The target is a DUF4174 domain-containing protein from Roseivivax, and the sequence used may represent just one of its domains.

Target sequence: MTYGFATPGLRAALLGAAILAAPSGHAQGSGGDIVQPMPDDLSALRWEARPVLLFAASANDAAYTEQLAALREARDGLADREIVVLADTSPDTNGALRQRFGPDGFLFVLVGKDGGVKRTETAPIAAGSLFDTIDAMPMRQREMSE

The starting minibinder had 79 residues: GPEIDYDEEIYKRLKSKKEREKFQEEEFKVMLKMPKAMGASEKELEEFKKSWKLFLIPPPPPPMMKEMEKFYKKILKKL

Structure prediction before any mutation:
């Protein structure tokens, strides 16, 4: 596993709770949408979740819809690993995270609980591959043994 | 690979989400105020600060590595 230089960052509990508890489903719903809008920054998620950032040129992008379908079928595995799926399908808004990553079409980014970028892909990946990446991390291995 | 995983060490020692948030606020203030003292170029420091403002943790530029290590060691002594 590639650990970037891991340094802690700021986290706003209120923003994190609001994102994770988005009104449209609290994750206890009967298959509600797992995707949330891309926030201005990741402050609410540090130490609380593992963001998966999805960038695409539109909500109808083929790679994006394929990636979402794979993640939706694996929602229990997402929840178990505290993964939050965040999407930006509106390049014209040009939000700060889009500017930071500069995607050209579809981009998948996994961010660890420590705020470090762990994986970047320009094509959809299987949910199992995502889980394998996370399950190899020391922090995840400690979580599973607690 | 990484020499020390300061996130894991801090995670182990902070007892609650509230304590972690307080630490993260202080770290952010320090990281925004340490530009020229670390010997990194102005451009390196600006890009580092931009990533921190998004709560993305970039690899520190080489001149900053020892100063960041000093900061984290100081905090860990207090925990």
């Amino acid at each position: 596993m590639t650990y970037g230089f891991a340094t802690p960052g700021l986290r706003a509990a209120l923003l994190g709770a609001a994102i994770l508890a988005a009104p449209s489903g609290h994750a206890q719903g009967s298959g509600g949408d797992i995707v949330q809008p891309m926030p201005d920054d990741l402050s609410a998620l540090r130490w609380e979740a593992r963001p998966v950032l999805l960038f695409a040129a539109s909500a109808n992008d083929a790679a994006y819809t394929e990636q979402l379908a794979a993640l939706r079928e694996a929602r229990d595995g997402l929840a178990d690993r505290e993964i939050v799926v965040l999407a930006d399908t509106s390049p014209d808004t040009n939000g700060a995270l889009r500017q930071r990553f500069g995607p050209d079409g579809f981009l998948f980014v996994l961010v660890g609980k420590d705020g470090g970028v762990k994986r970047t892909e320009t094509a959809p990946i299987a949910a199992g591959s995502l889980f394998d990446t996370i399950d190899a991390m020391p922090m995840r291995q400690r979580e599973m043994s607690e | 690979g990484p020499e020390i995983d300061y996130d894991e060490e801090i995670y182990k020692r902070l007892k609650s989400k509230k304590e972690r948030e307080k630490f993260q606020e202080e770290e952010f203030k320090v990281m925004l105020k340490m530009p020229k003292a670390m010997g990194a170029s102005e451009k390196e420091l600006e890009e580092f600060k931009k990533s921190w403002k998004l709560f993305l943790i970039p690899p520190p530029p080489p001149p900053m590595m020892k100063e960041m290590e000093k900061f984290y060691k100081k905090i860990l002594k207090k925990l």

The site on the target combined a hydrophobic patch (Leu42, Leu97, Phe101, Val111) with a loop bearing Arg46, Trp47 and Glu48. The starting binder set Leu54 and Leu56 against the patch and paired acidic side chains with the target's Arg46 and Arg142. All structures and effects on binding here were computed rather than measured, reflecting how a structure prediction model judged each interface. Each design was made from, and compared with, the best one so far, called the parent.

## Design 1: I57V+Y72Q

I57V+Y72Q was predicted to diminish binding sharply. Ile57, in the loop after the binder's third helix, had rested against target Arg46 and Gly115, sharing a backbone hydrogen bond with the latter. Tyr72, in the fourth helix, had no lasting contact. The variant could not be placed reliably, perhaps because valine is shorter, though either swap could have been responsible.

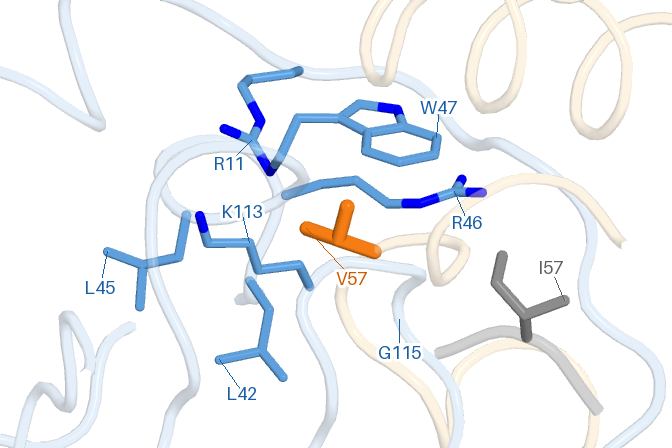
I57V overlaid on the parent's pose, with the old side chain gray, the new one orange, and target residues including Arg46 and Gly115 blue. Here and below, any dashes link polar atoms that lie close in one sampled model; a bond that most other predictions lack is treated as absent in the text.

## Design 2: D5L+F23E

D5L+F23E was predicted to bind far more weakly. Asp5, in the binder's opening loop, had touched target Tyr3, while Phe23 in the second helix had no regular partner on the target. No dependable binding mode emerged. Putting a charge in place of an aromatic ring may have disturbed the binder's own packing.

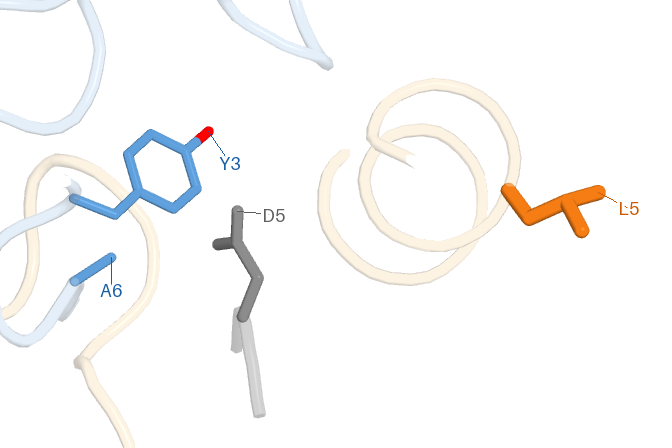
D5L overlaid on the parent's pose, with target Tyr3 and Ala6.

## Design 3: P2M+P58W

P2M+P58W was predicted to be severely damaging. Neither of these binder loop prolines had consistently touched the target, so contacts did not explain why the placement became uncertain. Proline restricts the backbone, and Pro58 may have helped position its neighbor Ile57.

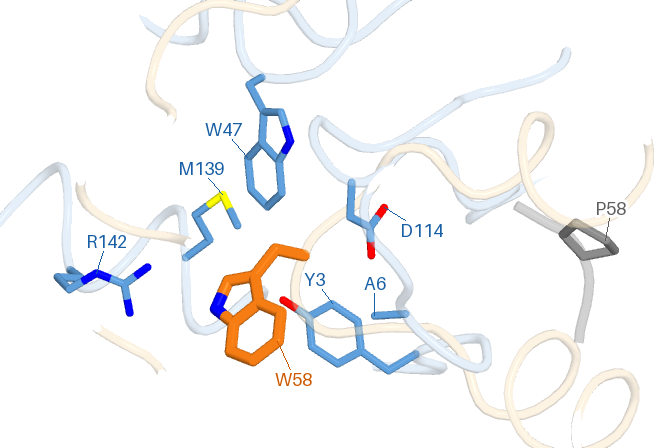
P58W overlaid on the parent's pose, with target Trp47, Asp114, Met139 and Arg142.

## Design 4: Q24L+P59Y

Q24L+P59Y was predicted to diminish binding greatly. Gln24, in the binder's second helix, had only grazed target Arg46, and loop residue Pro59 had made no stable contact. The complex became poorly defined, possibly through the loss of a polar group near the arginine or of stiffness in the loop.

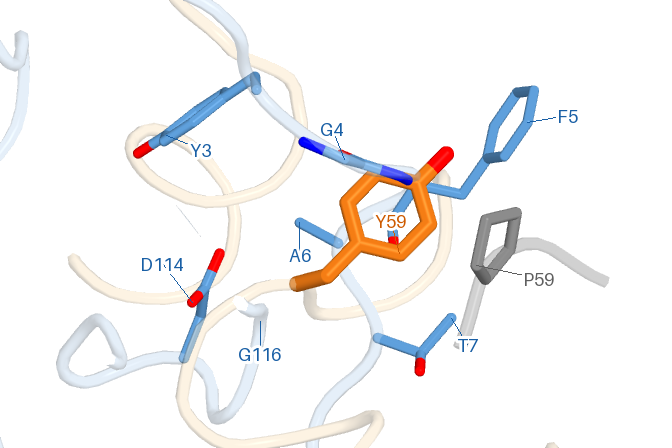
P59Y overlaid on the parent's pose, with target Tyr3, Phe5 and Asp114.

## Design 5: D5H+F23M

With D5H+F23M, the binder was predicted to bind much more weakly. Its Asp5 had leaned on target Tyr3, but no trustworthy pose showed where histidine would sit. Methionine kept position 23 hydrophobic, so a new charge there could not explain both this result and design 2.

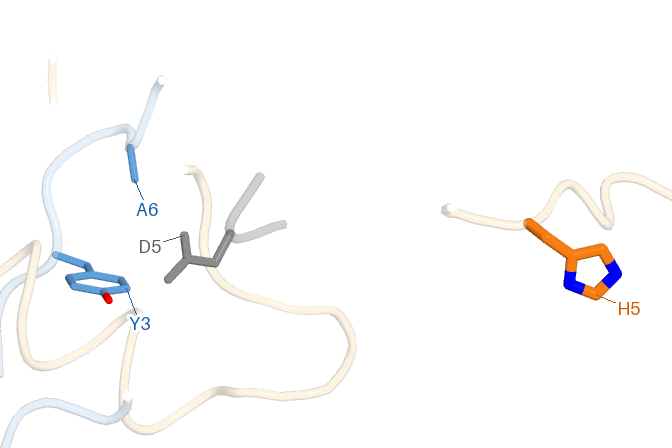
D5H overlaid on the parent's pose, with target Tyr3 and Ala6.

## Design 6: F55L+I57Q

The loop swaps F55L+I57Q were predicted to be highly damaging. Binder Phe55 had lain against target Leu42 and Ser43, and Ile57 against Arg46 and Gly115. The variant found no convincing position. Polar glutamine may have replaced isoleucine's packing poorly, though its effect was not isolated.

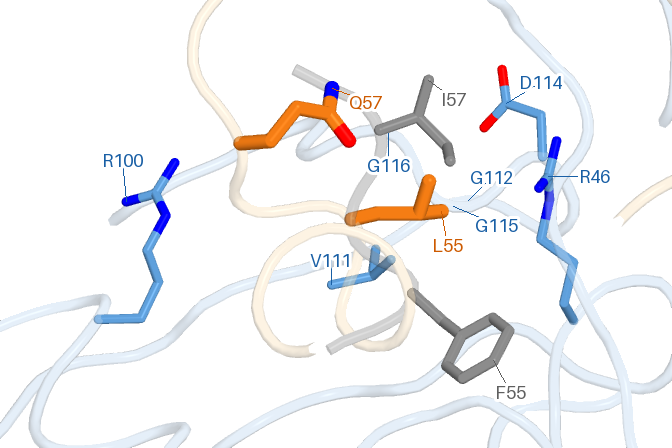
F55L+I57Q overlaid on the parent's pose, with target Arg46, Arg100 and Gly115.

## Design 7: L54R+I57Y

L54R+I57Y was predicted to bind far more weakly. Leu54, ending the binder's third helix, had nestled among target Asp41, Ala96, Leu97 and Arg100, with a backbone hydrogen bond to Leu42. The new placement was unreliable. Arginine may have been repelled by target Arg100, and tyrosine may have been too bulky at binder position 57.

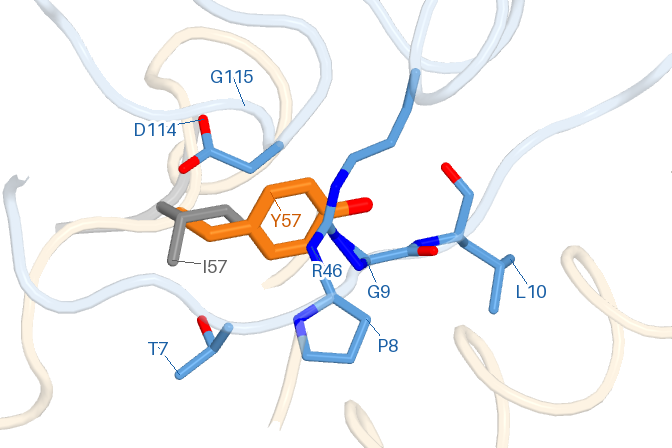
I57Y overlaid on the parent's pose, with target Arg46, Asp114 and Gly115.

## Design 8: Q24K+L54R

Q24K+L54R was predicted to diminish binding, though less drastically. The binder's Gln24 had sat near target Arg46, and its Leu54 against target Arg100, so both swaps brought positive charge toward arginines. Repulsion was plausible, but the pose was too uncertain to show it.

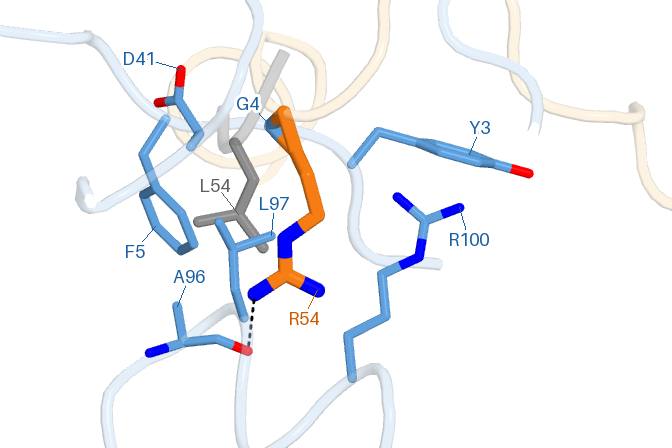
L54R with target Asp41, Ala96, Leu97 and Arg100.

## Design 9: Q24Y+F55L

Q24Y+F55L was predicted to be very damaging. Binder residues that had met target Arg46, Leu42 and Ser43 gave way to ones whose contacts could not be assigned. Both designs containing F55L fared badly, but each included another swap, so leucine alone could not be blamed.

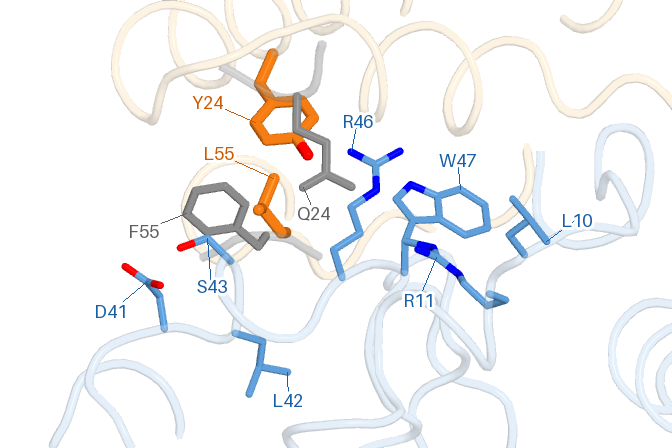
Q24Y+F55L with target Leu42, Ser43, Arg46 and Trp47.

## Design 10: D5N+M68D

D5N+M68D was predicted to diminish binding steeply. Asparagine kept the shape of binder Asp5, which had touched target Tyr3, but removed its charge. Met68, in the fourth helix, had no persistent target contact, though aspartate there might have destabilized the fold. No clear pose resulted, and the starting design remained the parent.

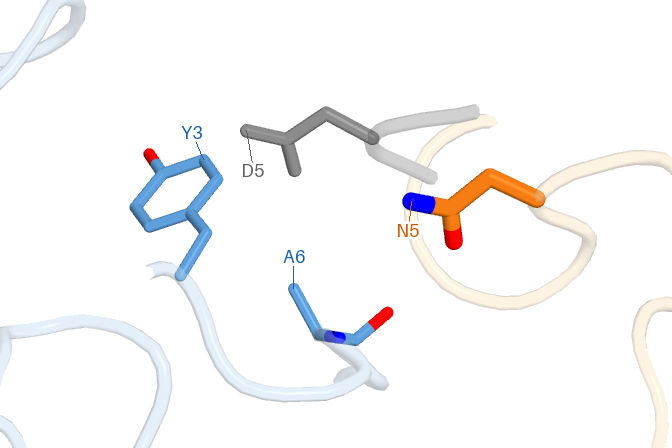
D5N overlaid on the parent's pose, with target Tyr3 and Ala6.

## Design 11: F55G+P61L

F55G+P61L was predicted to boost binding greatly and became the parent. Where binder Phe55 had pressed on target Leu42 and Ser43, glycine merely brushed them and Gly115. The binder shifted, and its Leu56 gained contact with target Arg100. Glycine permits backbone angles that other residues disfavor, which may have let the loop settle better. Loop position 61 made no regular contact before or after, but could have contributed indirectly.

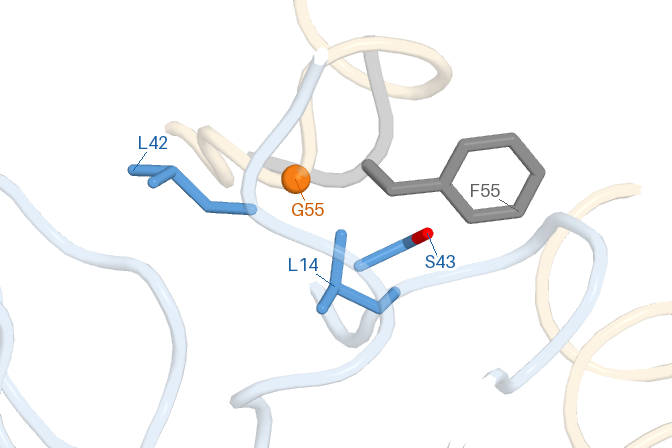
F55G, with the old binder overlaid on the new pose, and target Leu14, Leu42 and Ser43.

## Design 12: Y11W+M65S

Y11W+M65S was predicted to bind more weakly than the new parent. In the binder's first helix, tryptophan retained Tyr11's packing against target Trp47 and its hydrogen bond to Glu48. Position 65, in the fourth helix, remained without a firm contact. However, the pose moved and binder Leu56 lost target Arg100, perhaps as the larger ring was accommodated.

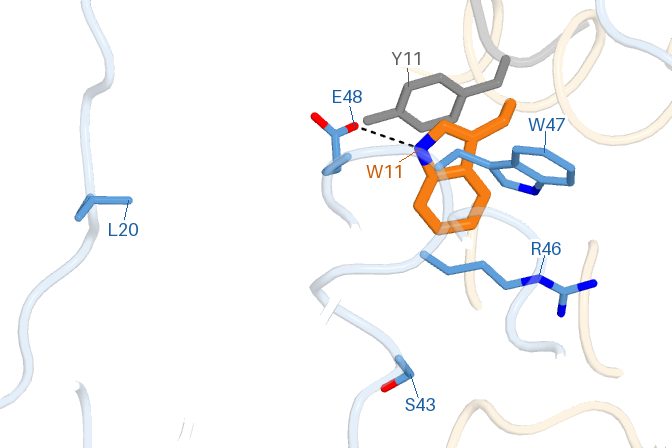
Y11W with target Arg46, Trp47 and Glu48.

## Design 13: Q24D+K29I

The second-helix swaps Q24D+K29I were predicted to be damaging. Binder Asp24 formed a salt bridge with target Arg46, which glutamine had scarcely reached, while position 29 stayed unengaged and the pose shifted. These contacts did not explain the loss. Aspartate's poor fit in helices may have outweighed the new charge pair.

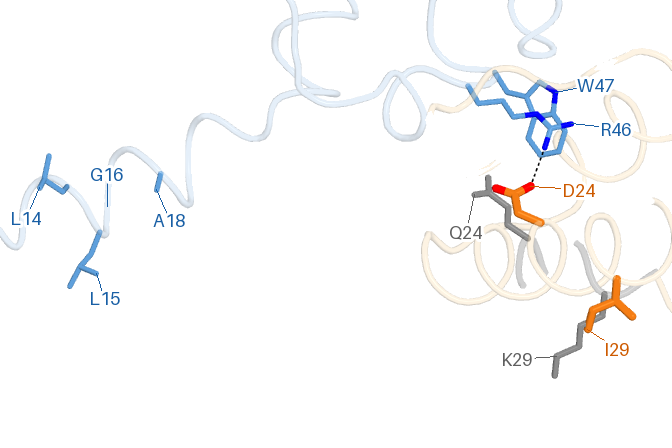
Q24D+K29I with target Leu14, Leu15, Arg46 and Trp47.

## Design 14: D7E+P35M

D7E+P35M was predicted to be advantageous, and both swaps were carried forward. Like aspartate before it, Glu7 in the binder's first helix formed a salt bridge with target Arg46 and lay against Trp47. The pose adjusted, bringing binder Gln24 into fuller contact with Arg46. Glutamate's longer reach may have helped, as may removing a proline from the second helix, although neither residue at position 35 steadily met the target.

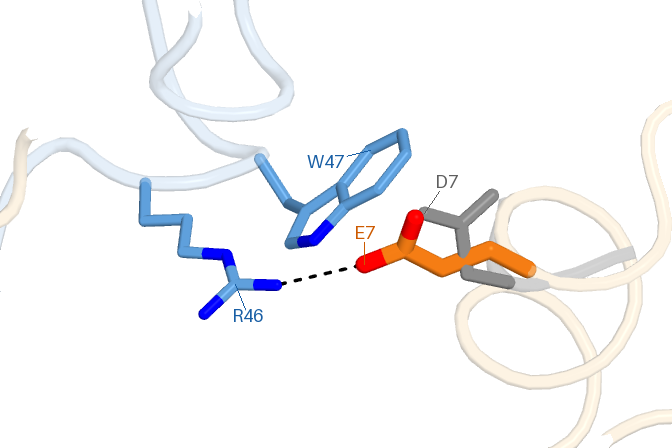
D7E, with the old binder overlaid on the new pose, and target Arg46 and Trp47.

## Design 15: E3W+E7V

E3W+E7V was predicted to bind far more weakly than its parent. In a shifted pose, binder Val7 still touched target Trp47 but could not form the salt bridge to Arg46. In the opening loop, Trp3 lost Glu3's faint contact with target Arg142. Removing negative charge near these arginines was the likely cost.

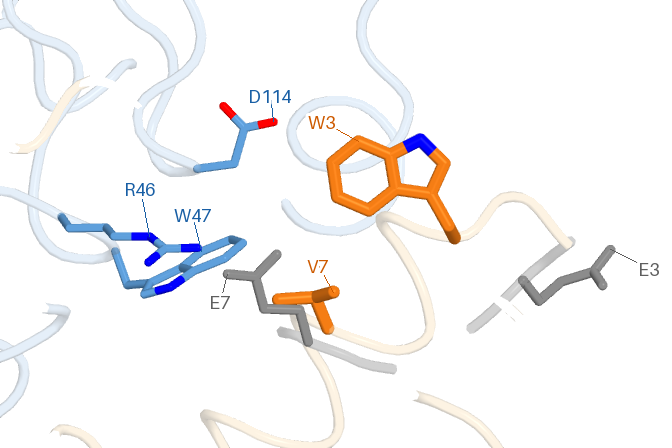
E3W+E7V with target Arg46, Trp47 and Asp114.

## Design 16: Q24W+L56Y

Q24W+L56Y was predicted to diminish binding sharply. Binder Trp24 kept glutamine's contact with target Arg46. Leu56 had fitted against target Leu42, Phe101 and Val111; tyrosine retained only Phe101, reaching instead to Leu97, Val117 and Arg100, with a hydrogen bond to the last. As the binder moved, its Glu47 formed a salt bridge with target Arg100 and its Lys50 touched that residue, but its Ile57 lost target Arg46. The added contacts apparently did not repay the loss of leucine's fit.

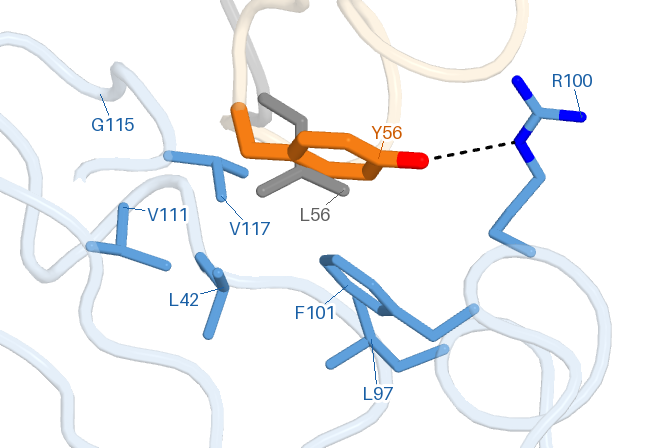
L56Y with target Leu42, Leu97, Arg100, Phe101 and Val111.

## What the predictions favored

The best overall was design 14, which carried D7E+P35M+F55G+P61L and was predicted to bind far more tightly than the start, with a confidently modelled interface.

Final sequence: GPEIDYEEEIYKRLKSKKEREKFQEEEFKVMLKMMKAMGASEKELEEFKKSWKLGLIPPPLPPMMKEMEKFYKKILKKL

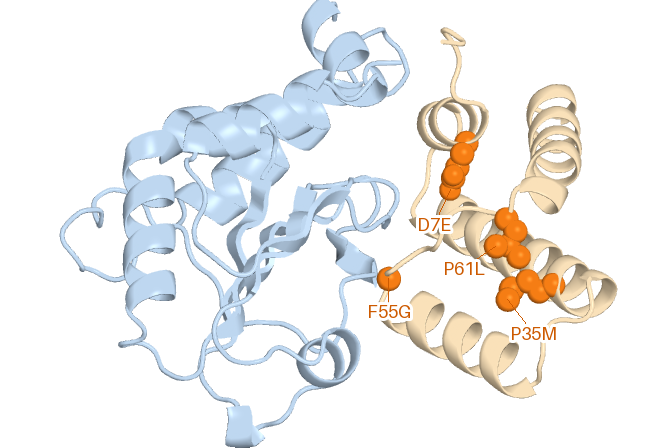
The final complex, with the target pale blue, the binder pale orange, and side chains differing from the start as orange spheres.

The predictions favored aliphatic side chains at binder positions 54, 56 and 57: leucines on the hydrophobic patch and isoleucine against target Arg46, with backbone hydrogen bonds from Leu54 to target Leu42 and from Ile57 to target Gly115. Binder position 55 did best as glycine, alongside Leu61.

They also favored acids facing the target's arginines, with binder Glu7 and Glu27 at Arg46 and binder Glu8 at Arg142. The binder's aromatic Tyr11 engaged target Trp47 and Glu48, its Arg20 paired with Glu48 despite lying near target Arg11, and its neutral Gln24 rested on target Arg46.

Because swaps always came in pairs, lessons about single positions remain inferences. Within that limit, the predictions argued against positive charge at binder position 54, larger rings at 11, 24, 56 or 57, losing the acid at 5 or 7, and replacing Pro58 or Pro59. They favored preserving the hydrophobic fit and existing charge pairs over simply adding contacts.